The target was a CH-like domain-containing protein from Drosophila. Its binding site was largely helical, with a hydrophobic patch bordered by charged and polar side chains, and the binder was a 118-residue nanobody.

Target sequence: MPKATKKTSLTSLEQYELNQWLQEHNINPTTIRRTFTDVMPLARLLSRYYPELIDVNYYPPRNSVQSKLANWKLFKERVLNKVGVRLTRDEMGRVARCVPGSVDLLLFSVMIARCQNANSD

Starting nanobody sequence: QVQLVESGGGLVQPGGSLRLSCVASGFTGSLYFLNWFRQAPGKEREFVAGVLVGRGTTYYADSVKGRFTVSRDDAKNTVYLQMNSLKPEDTGVYYCKRTTVSTEKSLWGQGTQVTVSS

This is the structural model for those sequences.
């Protein structure tokens, strides 16, 4: 079981690896800050690995921070908790408000959890 | 050529200790897991413990938590598994596996036998 460490930013090595992973998924790393404040892009990415767990139509893009948070809470309960990604209420808020670095930290956690899950086999 | 070599296995009595080593040769600079797995006869290979090299985060299966510790020596490119309070159910072949995070590509070592028996 993973031991979570609180971080405020990624190291250069961590950012490089995240950028490589995003490119492997045809995602331009320069565009993630705005697009991943909604759940839907992450749900689409993860649906390639967990199609039985994810219906992307549950997570339509929203216009307000409060509506984005409702989607993130639902996605956490249905998906992230089950694939081993820890996401606190504060972290959800930072992502929904487009706080610099918040999306990078989340996506890094997703990448790590995905790789760890593939390793369990 | 990239290789993983495990060592340190052996025969030990219940309650005893062993330290396994995994030496990685030919590998340079990435974020990767170095994980320990074990396989008992007639059973599937199972995750034991590991470390995310580059970040230092460690991970443990519930069955070994509090008894096993993963550590790393960067200068020697070696990951250790310290196994304390060993039980007969810890018996098996222990494997080291390296997985590059961004690509999920893996390399396995050849394994080292651990036998816990009176």
């Amino acid at each position: 079981m993973p031991k979570a460490t609180k971080k405020t930013s990624l190291t250069s090595l961590e950012q490089y690896e995240l950028n490589q992973w995003l490119q492997e998924h045809n995602i331009n790393p320069t565009t993630i800050r705005r697009t991943f404040t909604d759940v839907m892009p992450l749900a689409r990415l993860l649906s390639r690995y967990y199609p039985e767990l994810i219906d992307v139509n549950y997570y339509p893009p929203r216009n307000s921070v409060q509506s984005k948070l409702a989607n993130w809470k639902l996605f956490k309960e249905r998906v992230l908790n089950k694939v081993g990604v820890r996401l606190t209420r504060d972290e959800m808020g930072r992502v929904a408000r487009c706080v610099p670095g918040s999306v990078d930290l989340l996506l890094f956690s997703v990448m790590i959890a995905r790789c760890q899950n593939a390793n369990s086999d | 050529q990239v290789q993983l070599v495990e060592s340190g296995g052996g025969l030990v009595q219940p309650g005893g200790s062993l330290r396994l080593s995994c030496v990685a040769s030919g590998f340079t600079g990435s974020l990767y897991f170095l994980n320990w797995f074990r396989q008992a006869p007639g059973k599937e290979r199972e995750f034991v413990a590991g470390v995310l090299v580059g970040r230092g985060t460690t991970y443990y299966a519930d069955s070994v938590k509090g008894r096993f510790t993963v550590s790393r020596d960067d200068a020697k490119n070696t990951v250790y598994l310290q196994m304390n309070s060993l039980k007969p159910e810890d018996t098996g072949v222990y494997y080291c596996k390296r997985t590059t995070v961004s690509t999920e590509k893996s390399l396995w070592g050849q394994g080292t036998q651990v036998t816990v028996s009176s």

Residues are numbered sequentially along each chain, not by an antibody scheme. All structures and effects on binding were computed, not measured. Each step made two substitutions in the nanobody and was compared with the working design, the best obtained up to that point.

The first step combined L31->F in CDR1 with S102->Y in CDR3. L31 had packed against target E17 and F108, while S102 hydrogen-bonded to E17 and touched W21. Predicted affinity decreased sharply. No reliable complex emerged, possibly because one or both aromatic rings were too bulky.

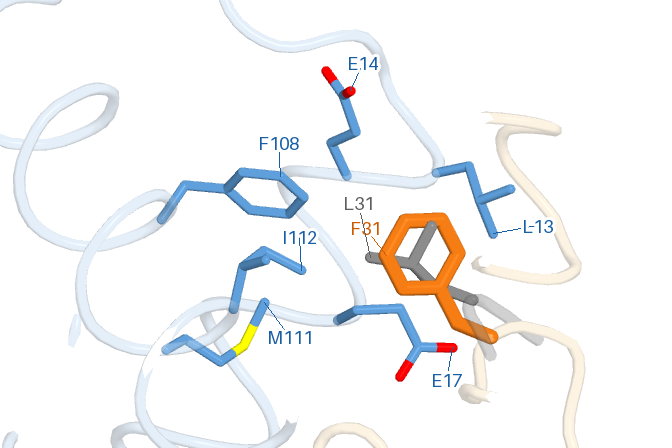
L31->F near target E17, F108 and I112, with the old side chain gray, the new one orange and target residues blue. Only one of the repeated predictions is pictured each time, with dashes for its possible hydrogen bonds; only those that persist from model to model count as bonds in the text.

The second step paired L31->N, at the same contact with E17 and F108, with G54->I in CDR2, where glycine had no steady partner. Computationally, this binder compared very unfavorably with the working design. Its placement was uncertain, though a polar amide would plausibly suit the F108 ring less than leucine did.

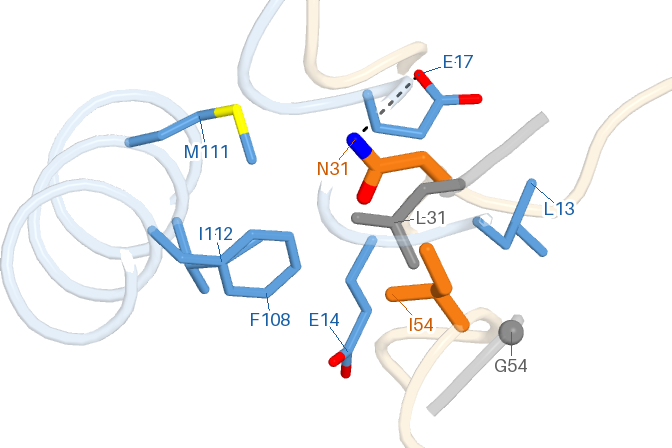
L31->N and G54->I near target L13, E14, E17 and F108.

The third step introduced Y59->F in CDR2 and V101->K in CDR3. Y59 had grazed target I112 and Q116, and V101 had rested on M111, I112 and C115. Here the substitutions greatly lowered predicted binding. No pose could be trusted, and forcing a charge into that hydrophobic patch was a likely cost.

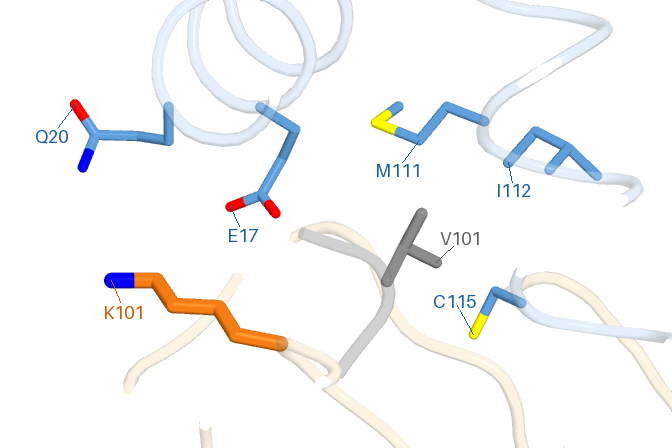
V101->K, superimposed on the earlier pose, near target M111, I112 and C115.

The fourth step made G54->Y and Y59->H, replacing the uncontacted glycine and the tyrosine beside I112 and Q116. Our calculations indicated that the pair favored complex formation, and it became the working design. Y54 hydrogen-bonded to target T11 and packed against L13 and E14, while H59 settled against Q116. The added surface at position 54 probably helped, although the two effects were not separated.

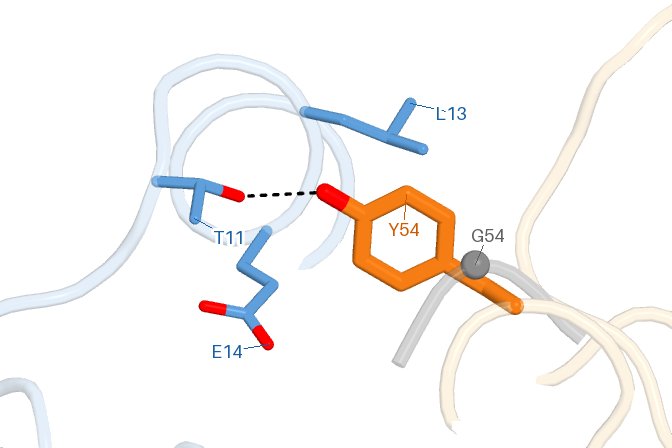
G54->Y near target T11, L13 and E14.

The fifth step brought L31->M and S102->T. L31 now touched target E17, F108 and I112, and S102 hydrogen-bonded to E17 while contacting Q20 and W21. Predicted affinity decreased relative to the working design. M31 lost I112, and T102 kept its packing but lost the hydrogen bond, suggesting that retaining a hydroxyl was not enough to preserve its geometry.

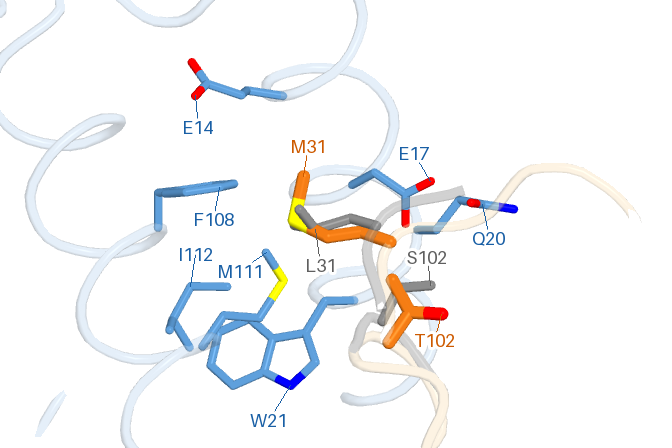
S102->T and L31->M near target E17, Q20, W21, F108 and I112.

The sixth step combined Y54->I with T99->E in CDR3. Y54 had engaged target T11, L13 and E14, and T99 had hydrogen-bonded to N119. In the calculations, this binder bound far less favorably than the working design and had no dependable pose. Isoleucine lacks tyrosine's reach and hydroxyl, and glutamate may have been costly to shield from water.

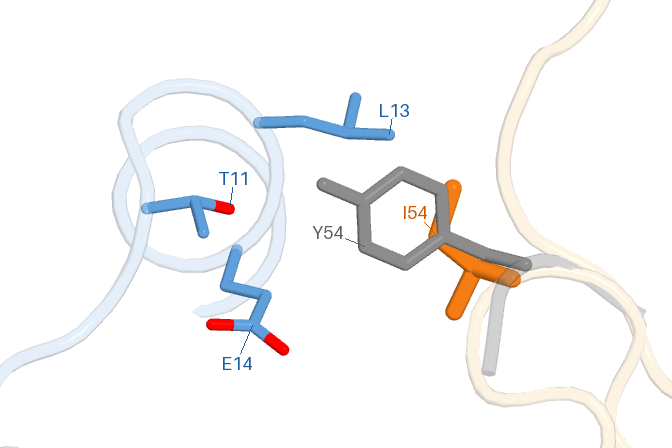
Y54->I, superimposed on the earlier pose, near target T11, L13 and E14.

The seventh step made N35->V in CDR1 and L52->M in CDR2. N35 had only brushed target N119, whereas L52 packed against I112. These substitutions strongly lowered predicted binding. The complex could not be modelled with confidence, and the modest original contacts did not explain so large an effect.

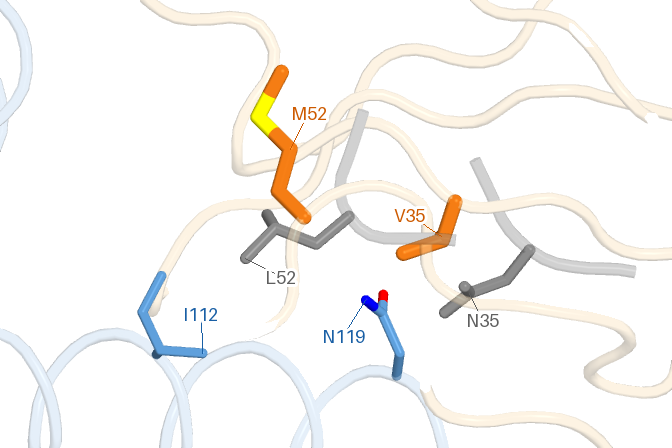
L52->M and N35->V near target I112 and N119.

The eighth step placed phenylalanine at two positions, through N35->F beside target N119 and Y54->F at the contact with T11, L13 and E14. Our calculations indicated that this strongly disfavored complex formation. F35 packed against N119, but F54 retained only L13. Binder F33 gained I112, while V101 lost C115. The missing hydroxyl may have mattered, as may displacement by the ring at position 35.

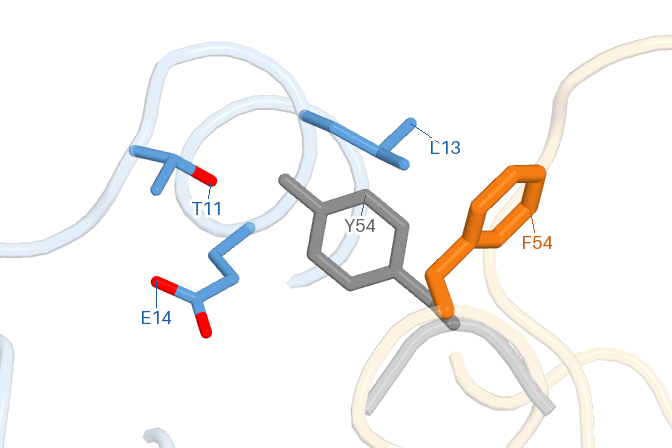
Y54->F near target T11, L13 and E14.

The ninth step paired F33->L in CDR1 with S102->D. F33 had lain against target C115 and Q116, and S102 had hydrogen-bonded to E17. Predicted affinity fell steeply, leaving no credible pose. Aspartate would be expected to repel E17, and leucine offers less flat packing surface than phenylalanine.

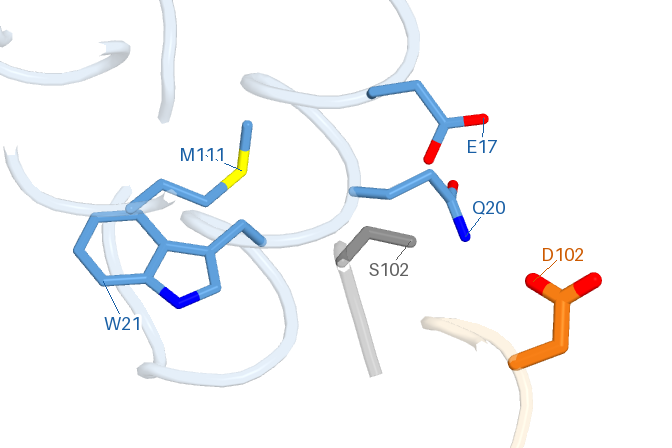
S102->D, superimposed on the earlier pose, near target E17, Q20 and W21.

The tenth step introduced L31->I and T99->I. L31 had contacted target E17, F108 and I112, and T99 had packed against and hydrogen-bonded to N119. Computationally, this binder compared favorably with the working design and replaced it. I31 covered L13, E14, E17 and F108, while I99 gave up the hydrogen bond but packed against both C115 and N119. Binder N35 gained a hydrogen bond to the N119 backbone, and Y54 shifted from T11 and L13 to touch F108 and hydrogen-bond to E14. Broader packing and these new bonds apparently outweighed the losses.

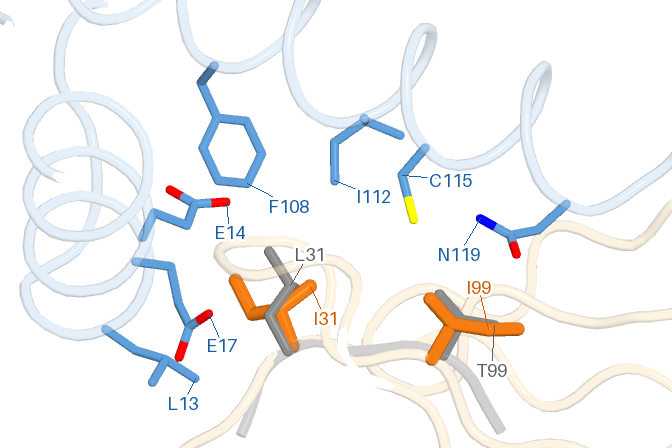
L31->I and T99->I near target L13, E14, E17, F108, C115 and N119.

The eleventh step made I31->N and F33->T, replacing side chains that covered target L13, E14, E17 and F108, and C115 and Q116, respectively. Here predicted binding was much lower. No convincing arrangement was found, consistent with a need for hydrophobic surface at one or both CDR1 positions.

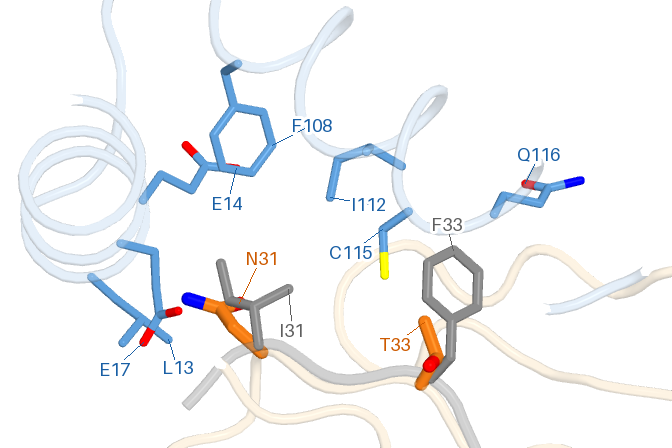
I31->N and F33->T, superimposed on the earlier pose, near target E17, F108, C115 and Q116.

The twelfth step combined T57->R in CDR2 with T100->I in CDR3. Neither threonine had maintained contact with the target. Our calculations indicated that the pair favored complex formation, and both were carried forward. R57 hydrogen-bonded to target Q116, whereas I100 remained out of contact. Binder Y54 exchanged F108 for L13, and E104 lost its packing against C115. Arginine's long reach offered the simplest explanation, but an effect of I100 on loop shape could not be excluded.

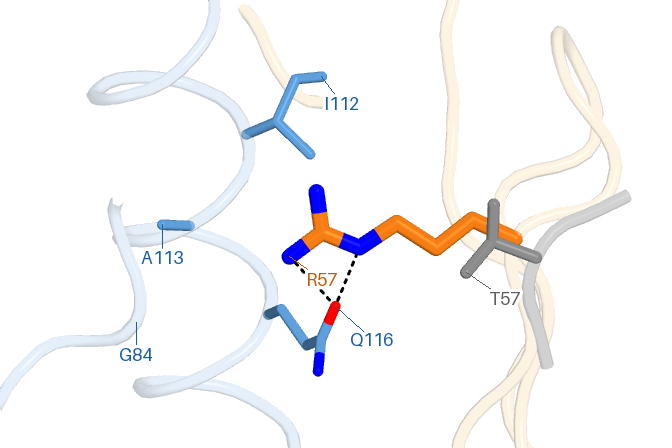
T57->R near target I112 and Q116.

The thirteenth step brought R55->Y in CDR2 and V101->F. R55 had formed a salt bridge with target E14, despite lying near the like-charged K7, and V101 had packed against M111, I112 and C115. Predicted affinity decreased greatly. Y55 hydrogen-bonded to E14 and touched F108, F101 added E17, and binder N35 and K97 made further contacts with N119. However, the salt bridge disappeared, along with hydrogen bonds from Y54 and R57 and the packing of framework F47 against target S120. The larger rings probably made their contacts at the expense of more valuable ones.

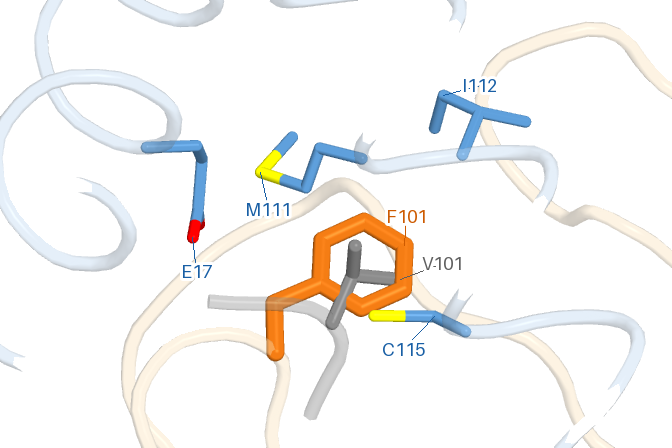
V101->F near target E17, M111, I112 and C115.

The fourteenth step paired I31->T with F33->L. I31 had covered target L13, E14, E17 and F108, and F33 now spanned I112, C115 and Q116. The modelled binder bound far less favorably than the working design. Its pose was unresolved, but both replacements were smaller and may have left the hydrophobic patch poorly covered.

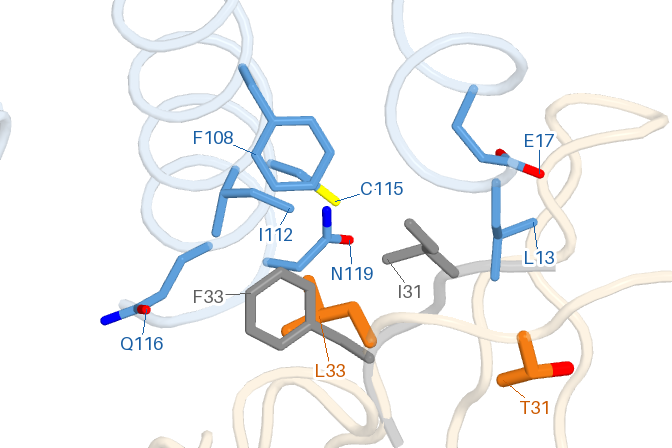
I31->T and F33->L, superimposed on the earlier pose, near target F108, I112, C115 and Q116.

The fifteenth step made V101->M and S102->I, at the contacts with target M111, I112 and C115, and with E17, respectively. These substitutions lowered predicted binding substantially, and no reliable pose remained. Isoleucine cannot supply serine's side-chain hydrogen bond, and methionine, like the other larger residues tried at position 101, may have fitted poorly.

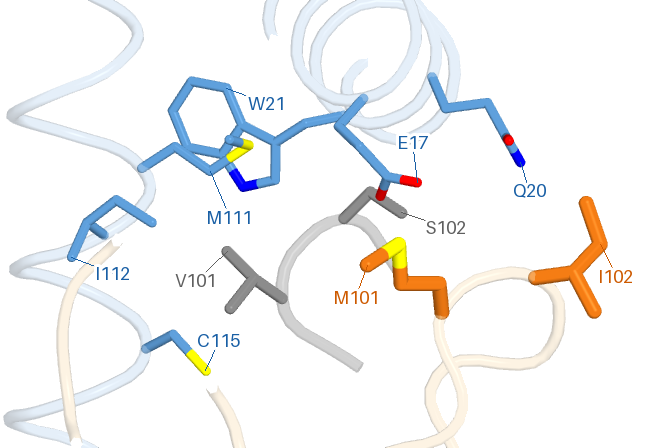
S102->I and V101->M, superimposed on the earlier pose, near target E17, M111, I112 and C115.

The sixteenth step introduced R57->I and I99->T. R57 had hydrogen-bonded to target Q116, and I99 had packed against C115 and N119. Our calculations indicated that the pair disfavored complex formation. I57 made no lasting contact, while T99 kept the packing and recovered its hydrogen bond to N119. Binder H59 gained a hydrogen bond to Q116 and Y54 traded L13 for F108, but N35 lost its bond to the N119 backbone. The new bonds apparently did not compensate for those lost.

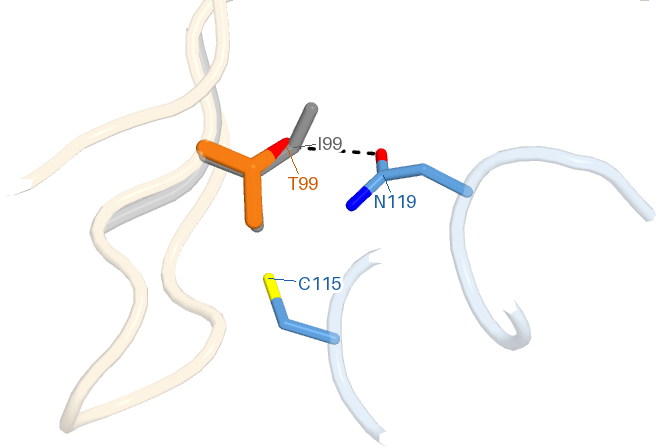
I99->T near target C115 and N119.

The best design was therefore that of the twelfth step, carrying L31->I, G54->Y, T57->R, Y59->H, T99->I and T100->I. It had a confidently modelled interface and was predicted to bind far better than the starting nanobody.

Final nanobody sequence: QVQLVESGGGLVQPGGSLRLSCVASGFTGSIYFLNWFRQAPGKEREFVAGVLVYRGRTHYADSVKGRFTVSRDDAKNTVYLQMNSLKPEDTGVYYCKRIIVSTEKSLWGQGTQVTVSS

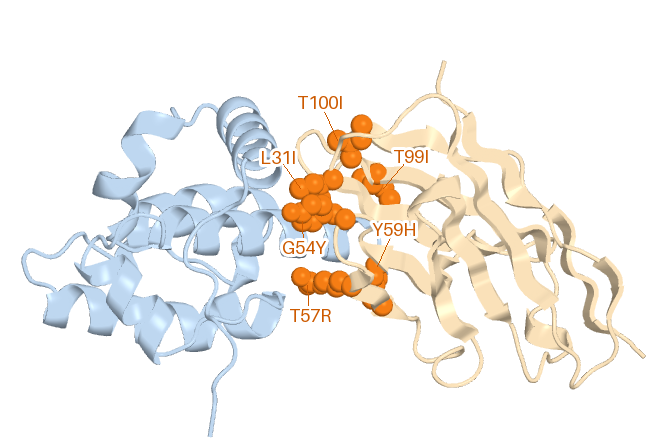
The final complex, with the target pale blue, the binder pale orange and side chains that differ from the start as orange spheres.

Because substitutions came in pairs, preferences at single positions remained inferences. The predictions favored closely fitted hydrophobic side chains over target F108, M111, I112 and C115, supplied by binder I31, F33, L52, I99 and V101. Around this core they favored polar partners of suitable reach: Y54 for target T11 and E14, R55 for E14, S102 for E17, R57 and H59 for Q116, E104 for R114, and N35 and K97 for N119. They argued against polar residues at binder position 31, smaller ones at 33, larger ones at 101, charges at 99 or 101, and giving up the tyrosine at 54 or the serine at 102.